User: The target is a DUF1311 domain-containing protein from Sphingomonadaceae, possibly just one domain of it, and the binder is a nanobody.

Target: MKTFMLAAATIALTVPTMLGAQEWIPAQERRLSAGYNDCVKAADGVMPDTIQCTQAEHGKQDARLNQAYRMVMTRLSAARRGVLRNSQRDWIRERDGTCQRRWDEAGGGQASDLEQSSCLLRQTIARTMWLERYR

Starting binder: QVKLQESGGGLVQPGESLTLSCAVSVRILSLFGLGWYRQAPGKQREMVASISRRGKTNYLDSVKGRFTVSRDNTKNTVKLQMNSLKPEDTAIYYCNALDLERPYPVLYWGQGTQVTVSS

The predicted pose of the binder on its target:
């Protein structure tokens, strides 16, 4: 019996096609502004314009996040305000780290900018919704 | 599931031509923005050529006049004609597709194909 050793383990690290997908749920999608949808449609697949649309929408959603956070803070006890403040700081670091990894995985340039801005946008919407339901 | 497969890479001499092709496994290619990117060792991935859903093209300045991007929505392909190749064009070339029919843009990549222009 001849034993052939070694299937060559080919480790070719390329950007896999799965890196282009985002895990959105319908409730999050409904939070996207009409202005964002119009902007993306007008961009017509042009990458720099699509990035600008996404970054602008993230700016709007970041403002909504900050408003939701302030509204919750007015309702909490001093002890619970401290807990939420620490949670928010931790969440910001986690969001920024996760979305930086998406930038790195896309290889740099315009493609990475779209992946990072899309990541920031989705996570900011998700956190805003969580804060709105915070007791 | 969107899949992209590049072909047509290889080793060529300066001044020669190559045609890269990318097969895109979708039902309706006309819904996608398409492009070609490249990455040389130690460099960031850069856009080489793009073609919008309506067929508007854009090129990296250093390839303008030498490279031509085209799309065939019935054959589900995007092509990059590369003429007058230079050693500086040596890189892995990737096709990509940007899905604009979802509520948010979704970006898909191919595996890449090596283009080497000897010095």
């Amino acid at each position: 019996m001849k034993t052939f050793m070694l299937a060559a383990a080919t480790i070719a690290l390329t950007v896999p096609t799965m890196l282009g997908a985002q895990e959105w749920i319908p409730a999050q999608e409904r939070r996207l502004s009409a202005g964002y949808n119009d902007c993306v449609k007008a961009a017509d697949g042009v990458m720099p314009d699509t990035i600008q649309c996404t970054q602008a929408e993230h700016g709007k959603q970041d403002a909504r996040l900050n408003q939701a956070y302030r509204m919750v803070m007015t309702r909490l006890s001093a002890a619970r305000r401290g807990v939420l403040r620490n949670s928010q700081r931790d969440w910001i670091r986690e969001r920024d780290g996760t979305c930086q990894r998406r930038w790195d995985e896309a290889g740099g340039g315009q493609a990475s900018d779209l992946e990072q801005s899309s990541c920031l946008l989705r996570q900011t919407i998700a956190r805003t919704m969580w804060l709105e339901r915070y007791r | 599931q969107v899949k992209l497969q590049e072909s047509g890479g290889g080793l060529v001499q300066p001044g020669e031509s190559l045609t890269l092709s990318c097969a895109v496994s979708v039902r309706i290619l006309s819904l996608f923005g398409l492009g070609w990117y490249r990455q040389a060792p130690g460099k960031q991935r850069e856009m080489v050529a793009s073609i919008s859903r309506r067929g508007k093209t854009n090129y990296l300045d250093s390839v303008k006049g030498r490279f031509t991007v085209s799309r065939d929505n019935t054959k589900n392909t995007v092509k990059l004609q590369m003429n007058s190749l230079k050693p500086e064009d040596t890189a892995i070339y990737y096709c990509n597709a940007l899905d604009l029919e979802r509520p948010y843009p979704v970006l898909y990549w191919g595996q890449g194909t090596q283009v080497t222009v000897s010095s």

What is the site like?

Advisor: It combines helices and loops, with both charged and hydrophobic side chains. All structures and binding outcomes here are computed, not measured. Numbering runs sequentially along each chain rather than following an antibody scheme.

User: Call the best binder so far the parent sequence. Does L107Y, in CDR3, improve its affinity?

Advisor: The starting binder has no reliable pose, so its residues have no known partners. Predicted affinity drops, and the mutant's placement is equally uncertain.

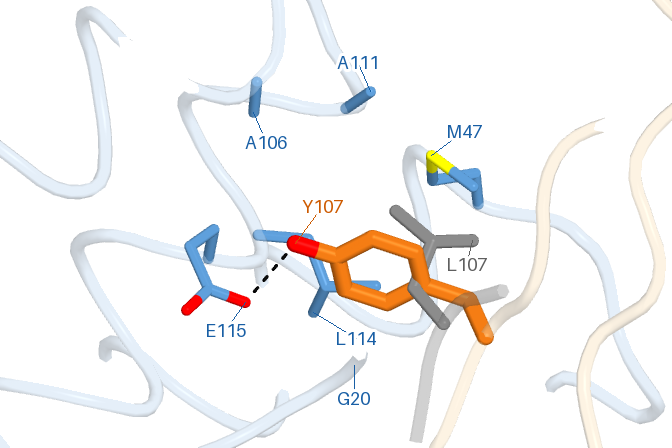
L107Y near target Met47, Ala111, Leu114 and Glu115, with the old side chain gray, the new one orange and target residues blue. Only one of the repeated predictions is pictured each time, with dashes for its possible hydrogen bonds; the discussion ignores those that don't recur across predictions.

User: Does R102T, also in CDR3, help or harm?

Advisor: It harms predicted binding. The replacement removes a positive charge, but no dependable pose shows whether that matters.

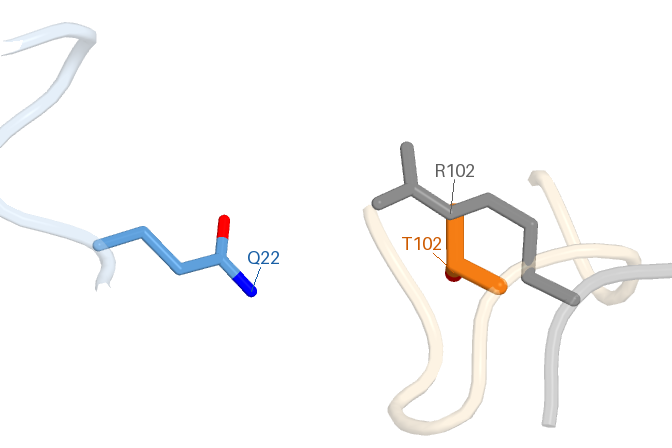
R102T with target Gln22.

User: Do L100R and L107N together leave binding better or worse?

Advisor: Worse, by prediction. Both CDR3 leucines turn polar and the pose stays unresolved, so neither can be singled out.

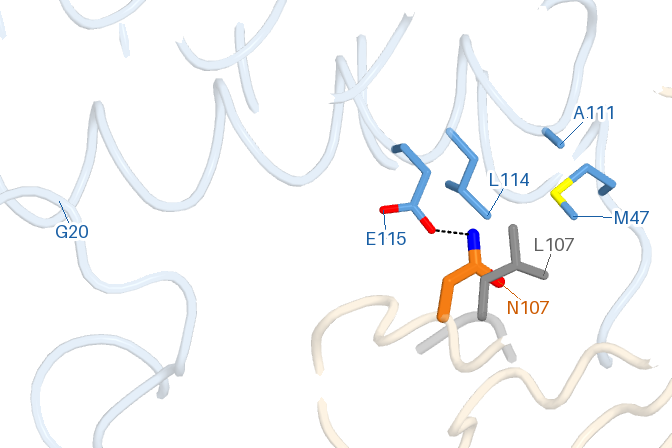
L107N with target Met47, Ala111, Leu114 and Glu115.

User: How would the binder fare with S52K in CDR2 and V106D in CDR3?

Advisor: Likely worse than the parent sequence. The added charges bring no settled binding mode.

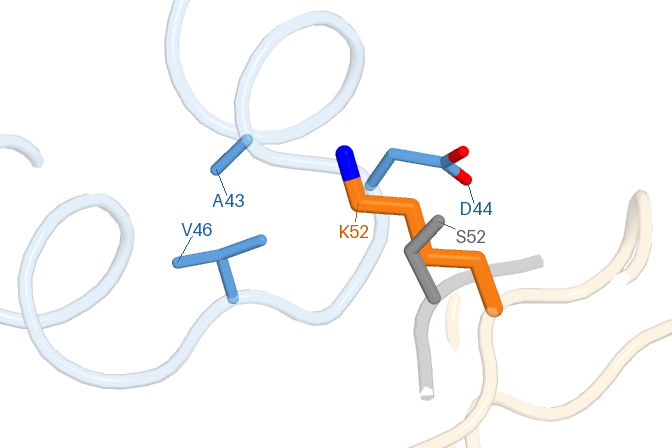
S52K with target Ala43, Asp44 and Val46.

User: Is the CDR3 mutant L98K a worse binder?

Advisor: Yes, it is predicted to be worse, again without trustworthy contacts to explain why.

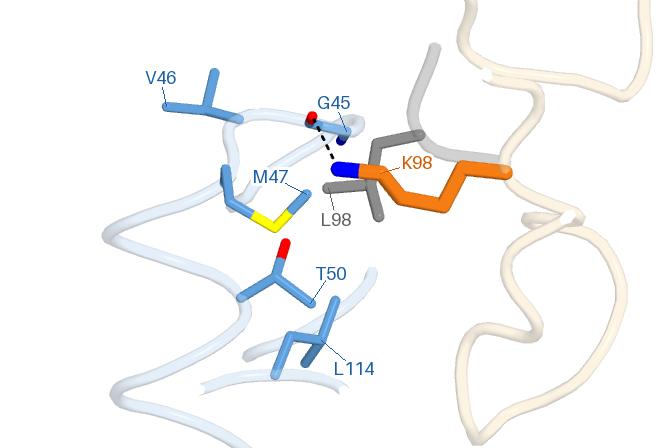
L98K with target Gly45, Met47 and Thr50.

User: Does R53Y in CDR2, combined with V106P, improve affinity?

Advisor: No, computed affinity falls. One replacement removes a charge and the other restricts the backbone, but the pose remains uncertain. The starting binder is still the parent sequence.

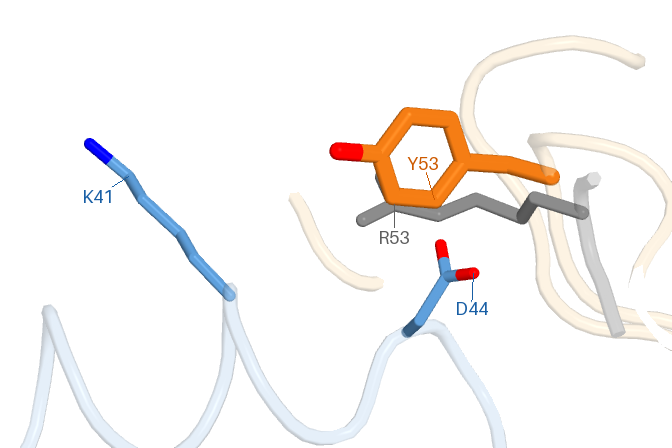
R53Y with target Lys41 and Asp44.

User: Does N96Q, at the base of CDR3, help or harm?

Advisor: Asn96 has no assignable partner. The replacement helps predicted binding, and a credible pose appears, with Gln96 against target Met47. The extra methylene may give the side chain the reach it needs. This becomes the parent sequence.

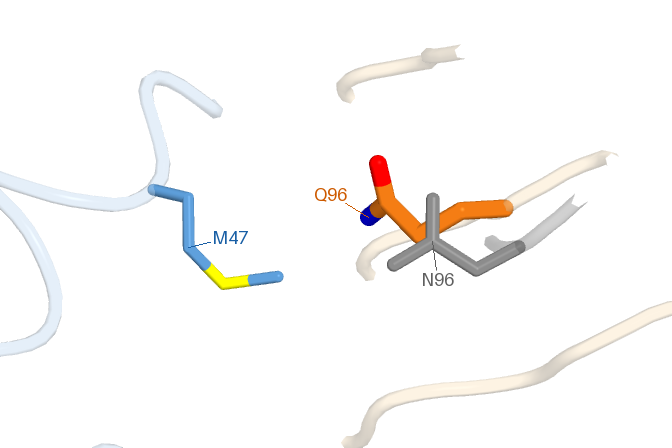
N96Q with target Met47.

User: Binder Leu98 now rests against target Gly45 and Thr50. Is L98Y better or worse?

Advisor: Far worse in the prediction, and the pose becomes unreliable again. A bulky ring probably cannot fit so close to the target's backbone. Leucine stays.

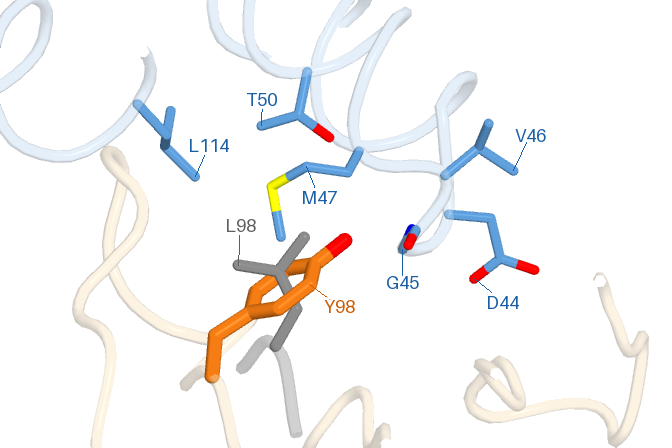
L98Y with target Gly45, Met47, Thr50 and Leu114.

User: Tyr104 in CDR3 touches target Trp24, Glu29 and Leu32. How would Y104F fare?

Advisor: Likely far better than the parent sequence, which it replaces. Phe104 nestles among target Gln28, Glu29, Leu32, Leu121, Arg122 and Ile125. Without the hydroxyl, the ring can presumably settle into this partly hydrophobic patch without burying a polar group. Binder Arg102 also gains a salt bridge to target Glu29, and binder Pro103 a backbone hydrogen bond to target Tyr36, while binder Leu100 leaves target Asp44 and Gly45.

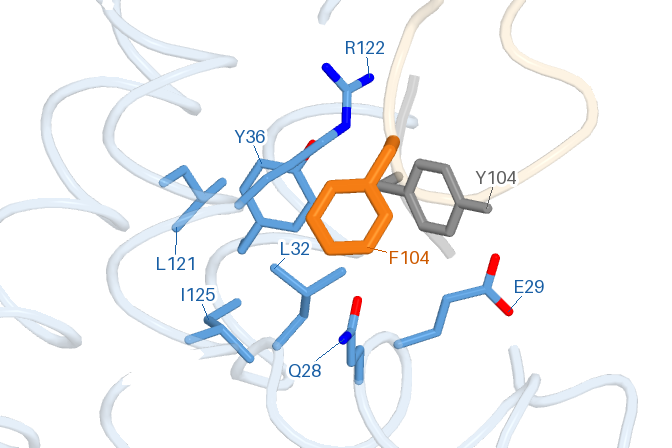
Y104F with target Glu29, Leu32, Leu121, Arg122 and Ile125.

User: Is R102N, at the arginine paired with Glu29, a worse binder?

Advisor: Yes, far worse as modelled. Asn102 only grazes target Glu29. It is short and neutral, so the lost salt bridge is the likely cost. Arginine is kept.

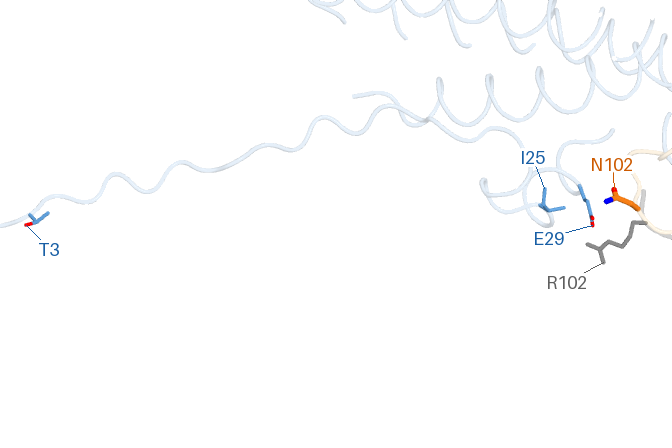
R102N with target Ile25 and Glu29.

User: Binder Leu107 lies against target Met47, Ala111 and Glu115. Does L107V improve affinity?

Advisor: No, predicted affinity is about steady. Val107 touches target Leu114 instead, apparently trading one modest hydrophobic contact surface for another. The parent sequence is unchanged.

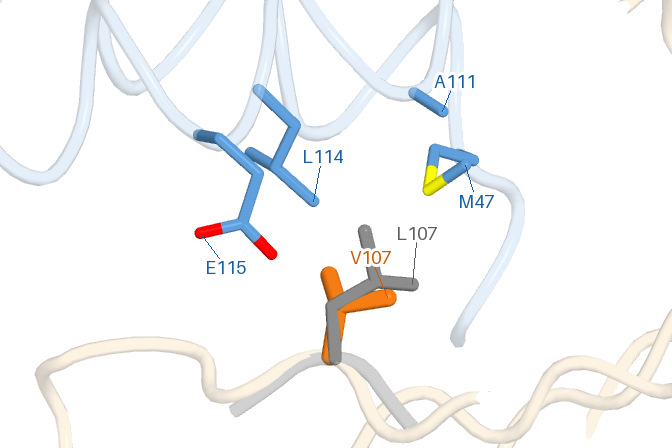
L107V with target Met47, Ala111, Leu114 and Glu115.

User: Does L107Q, at that same leucine, help or harm?

Advisor: It helps, according to the prediction, and is carried forward. Gln107 packs against target Ala111, Leu114 and Glu115, and hydrogen bonds to Glu115 and the Ala111 backbone. Its amide probably satisfies polar groups that leucine and valine cannot. Polarity alone may not suffice, since tyrosine and asparagine fare worse here, though in the unplaced starting binder and, for asparagine, alongside L100R. Elsewhere, binder Leu98 takes over from Gln96 at target Met47, and binder Tyr37 packs against target Gln110.

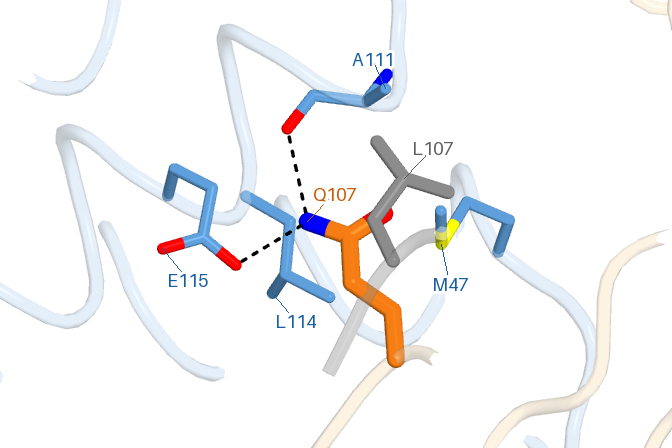
L107Q with target Ala111, Leu114 and Glu115.

User: Phe32 in CDR1 has no lasting contact with the target. Is F32I better or worse?

Advisor: Far worse, by prediction. Ile32 reaches target Gly45, and some packing appears elsewhere, but binder Tyr37 loses its hydrogen bond and packing with target Gln110, and binder Arg53 loses its backbone hydrogen bond with target Asp44. Phe32 may support the binding loops from within, so it stays.

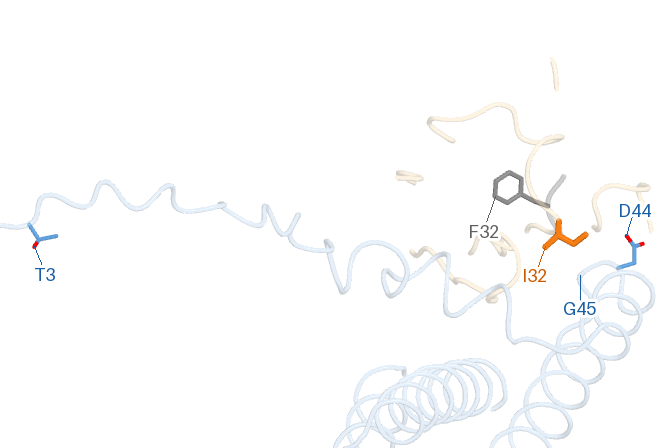
F32I with target Asp44 and Gly45.

User: In CDR2, Ser52 and Arg54 both pack against and hydrogen bond to target Asp44, and Arg54 adds a salt bridge. How would S52K with R54H fare?

Advisor: Likely far worse than the parent sequence. Lys52 merely leans on Asp44, and His54 hardly reaches it. Binder Arg53 loses its backbone bond there, and binder Tyr37 loses target Gln110. Lysine may crowd a spot that suits serine, although this pair cannot isolate the cause.

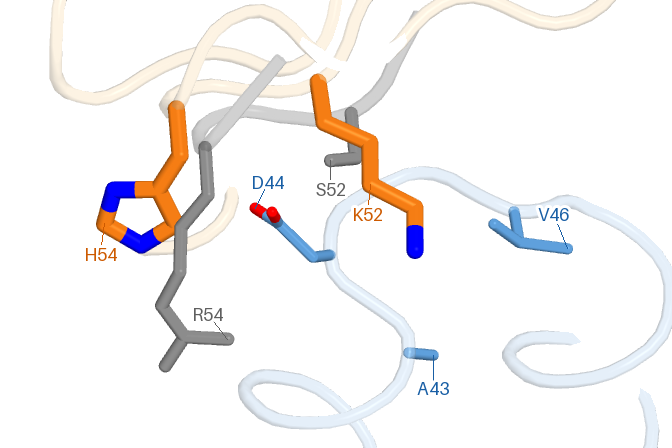
S52K and R54H with target Ala43, Asp44 and Val46.

User: Is R54H with R102F a worse binder? Those arginines pair with target Asp44 and Glu29, respectively.

Advisor: Yes, predicted binding is far worse. His54 still hydrogen bonds to Asp44, but both salt bridges go, and Phe102 finds no stable partner. Binder Phe104 shifts from target Glu29 and Ile125 toward Trp24, among other packing changes. Given R102N, losing Arg102 could explain much of this, though His54 may contribute. Neither replacement is kept.

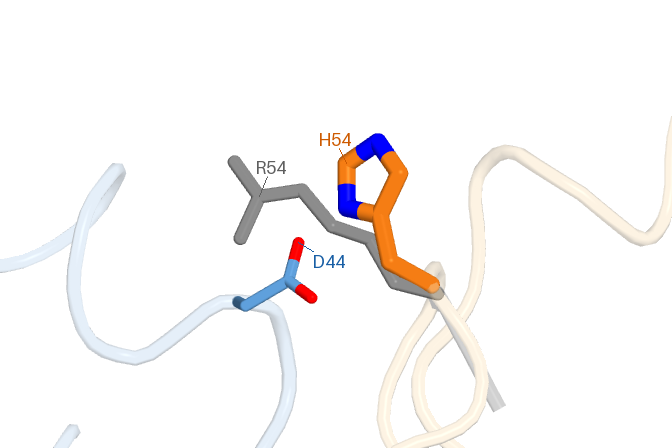
R54H with target Asp44.

User: Does R54M with Y108H improve affinity? Arg54 holds target Asp44 as before, while Tyr108 in CDR3 has no persistent partner.

Advisor: Yes, predicted affinity improves, and both are kept. Met54 retains the backbone hydrogen bond and packing with Asp44, so the salt bridge at this position appears dispensable. His108 has no steady partner either. Binder Arg45 and Pro105 gain packing with target Gly107 and Leu114, respectively, while binder Tyr37 and Gln107 lose some. These contacts do not clearly explain the gain, and neither replacement can take sole credit.

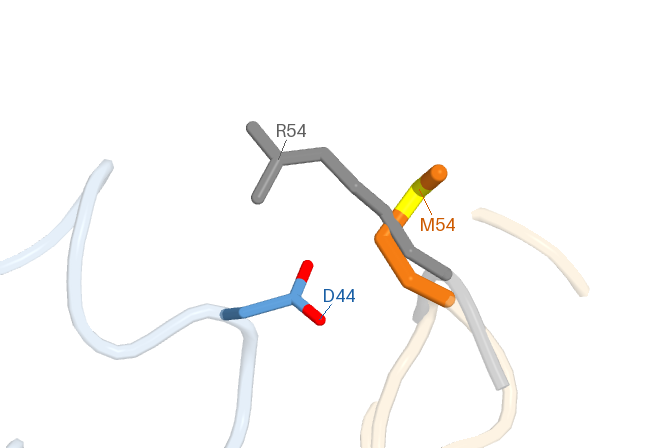
R54M with target Asp44.

User: Which design is best overall?

Advisor: The one carrying R54M, N96Q, Y104F, L107Q and Y108H. It has a confident modelled interface and is predicted to bind far better than the start.

Final binder: QVKLQESGGGLVQPGESLTLSCAVSVRILSLFGLGWYRQAPGKQREMVASISRMGKTNYLDSVKGRFTVSRDNTKNTVKLQMNSLKPEDTAIYYCQALDLERPFPVQHWGQGTQVTVSS

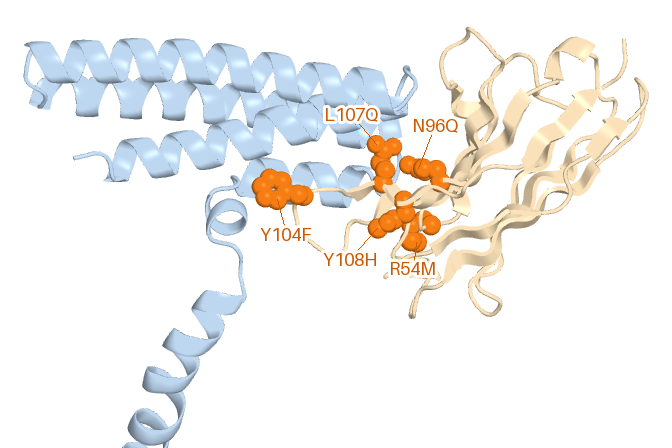
The whole final complex, with the target pale blue, the binder pale orange and side chains that differ from the start as orange spheres.

User: What does this target want from a binder?

Advisor: The predictions favor an interface led by CDR3: phenylalanine at 104 against target Leu32, Leu121 and Ile125, arginine at 102 for target Glu29, and leucine at 98 against target Gly45, Met47 and Thr50. They also favor glutamine at 107, bonding to target Ala111 and Glu115, and at 96, where it first brings a credible pose.

In CDR2, the modelled grip on target Asp44 comes from small, polar Ser52, the backbone and charge of Arg53, and the backbone of residue 54, which can be neutral methionine. Binder framework residues Gln44, Arg45 and Trp109 add contacts with target Gly108, Gly107 and Ala111, respectively.

The predictions argue against tyrosine or lysine at 98, tyrosine at 104, losing the arginine at 102, and isoleucine in place of Phe32. Lysine at 52 and histidine at 54 also look unfavorable, though they appear only in paired replacements.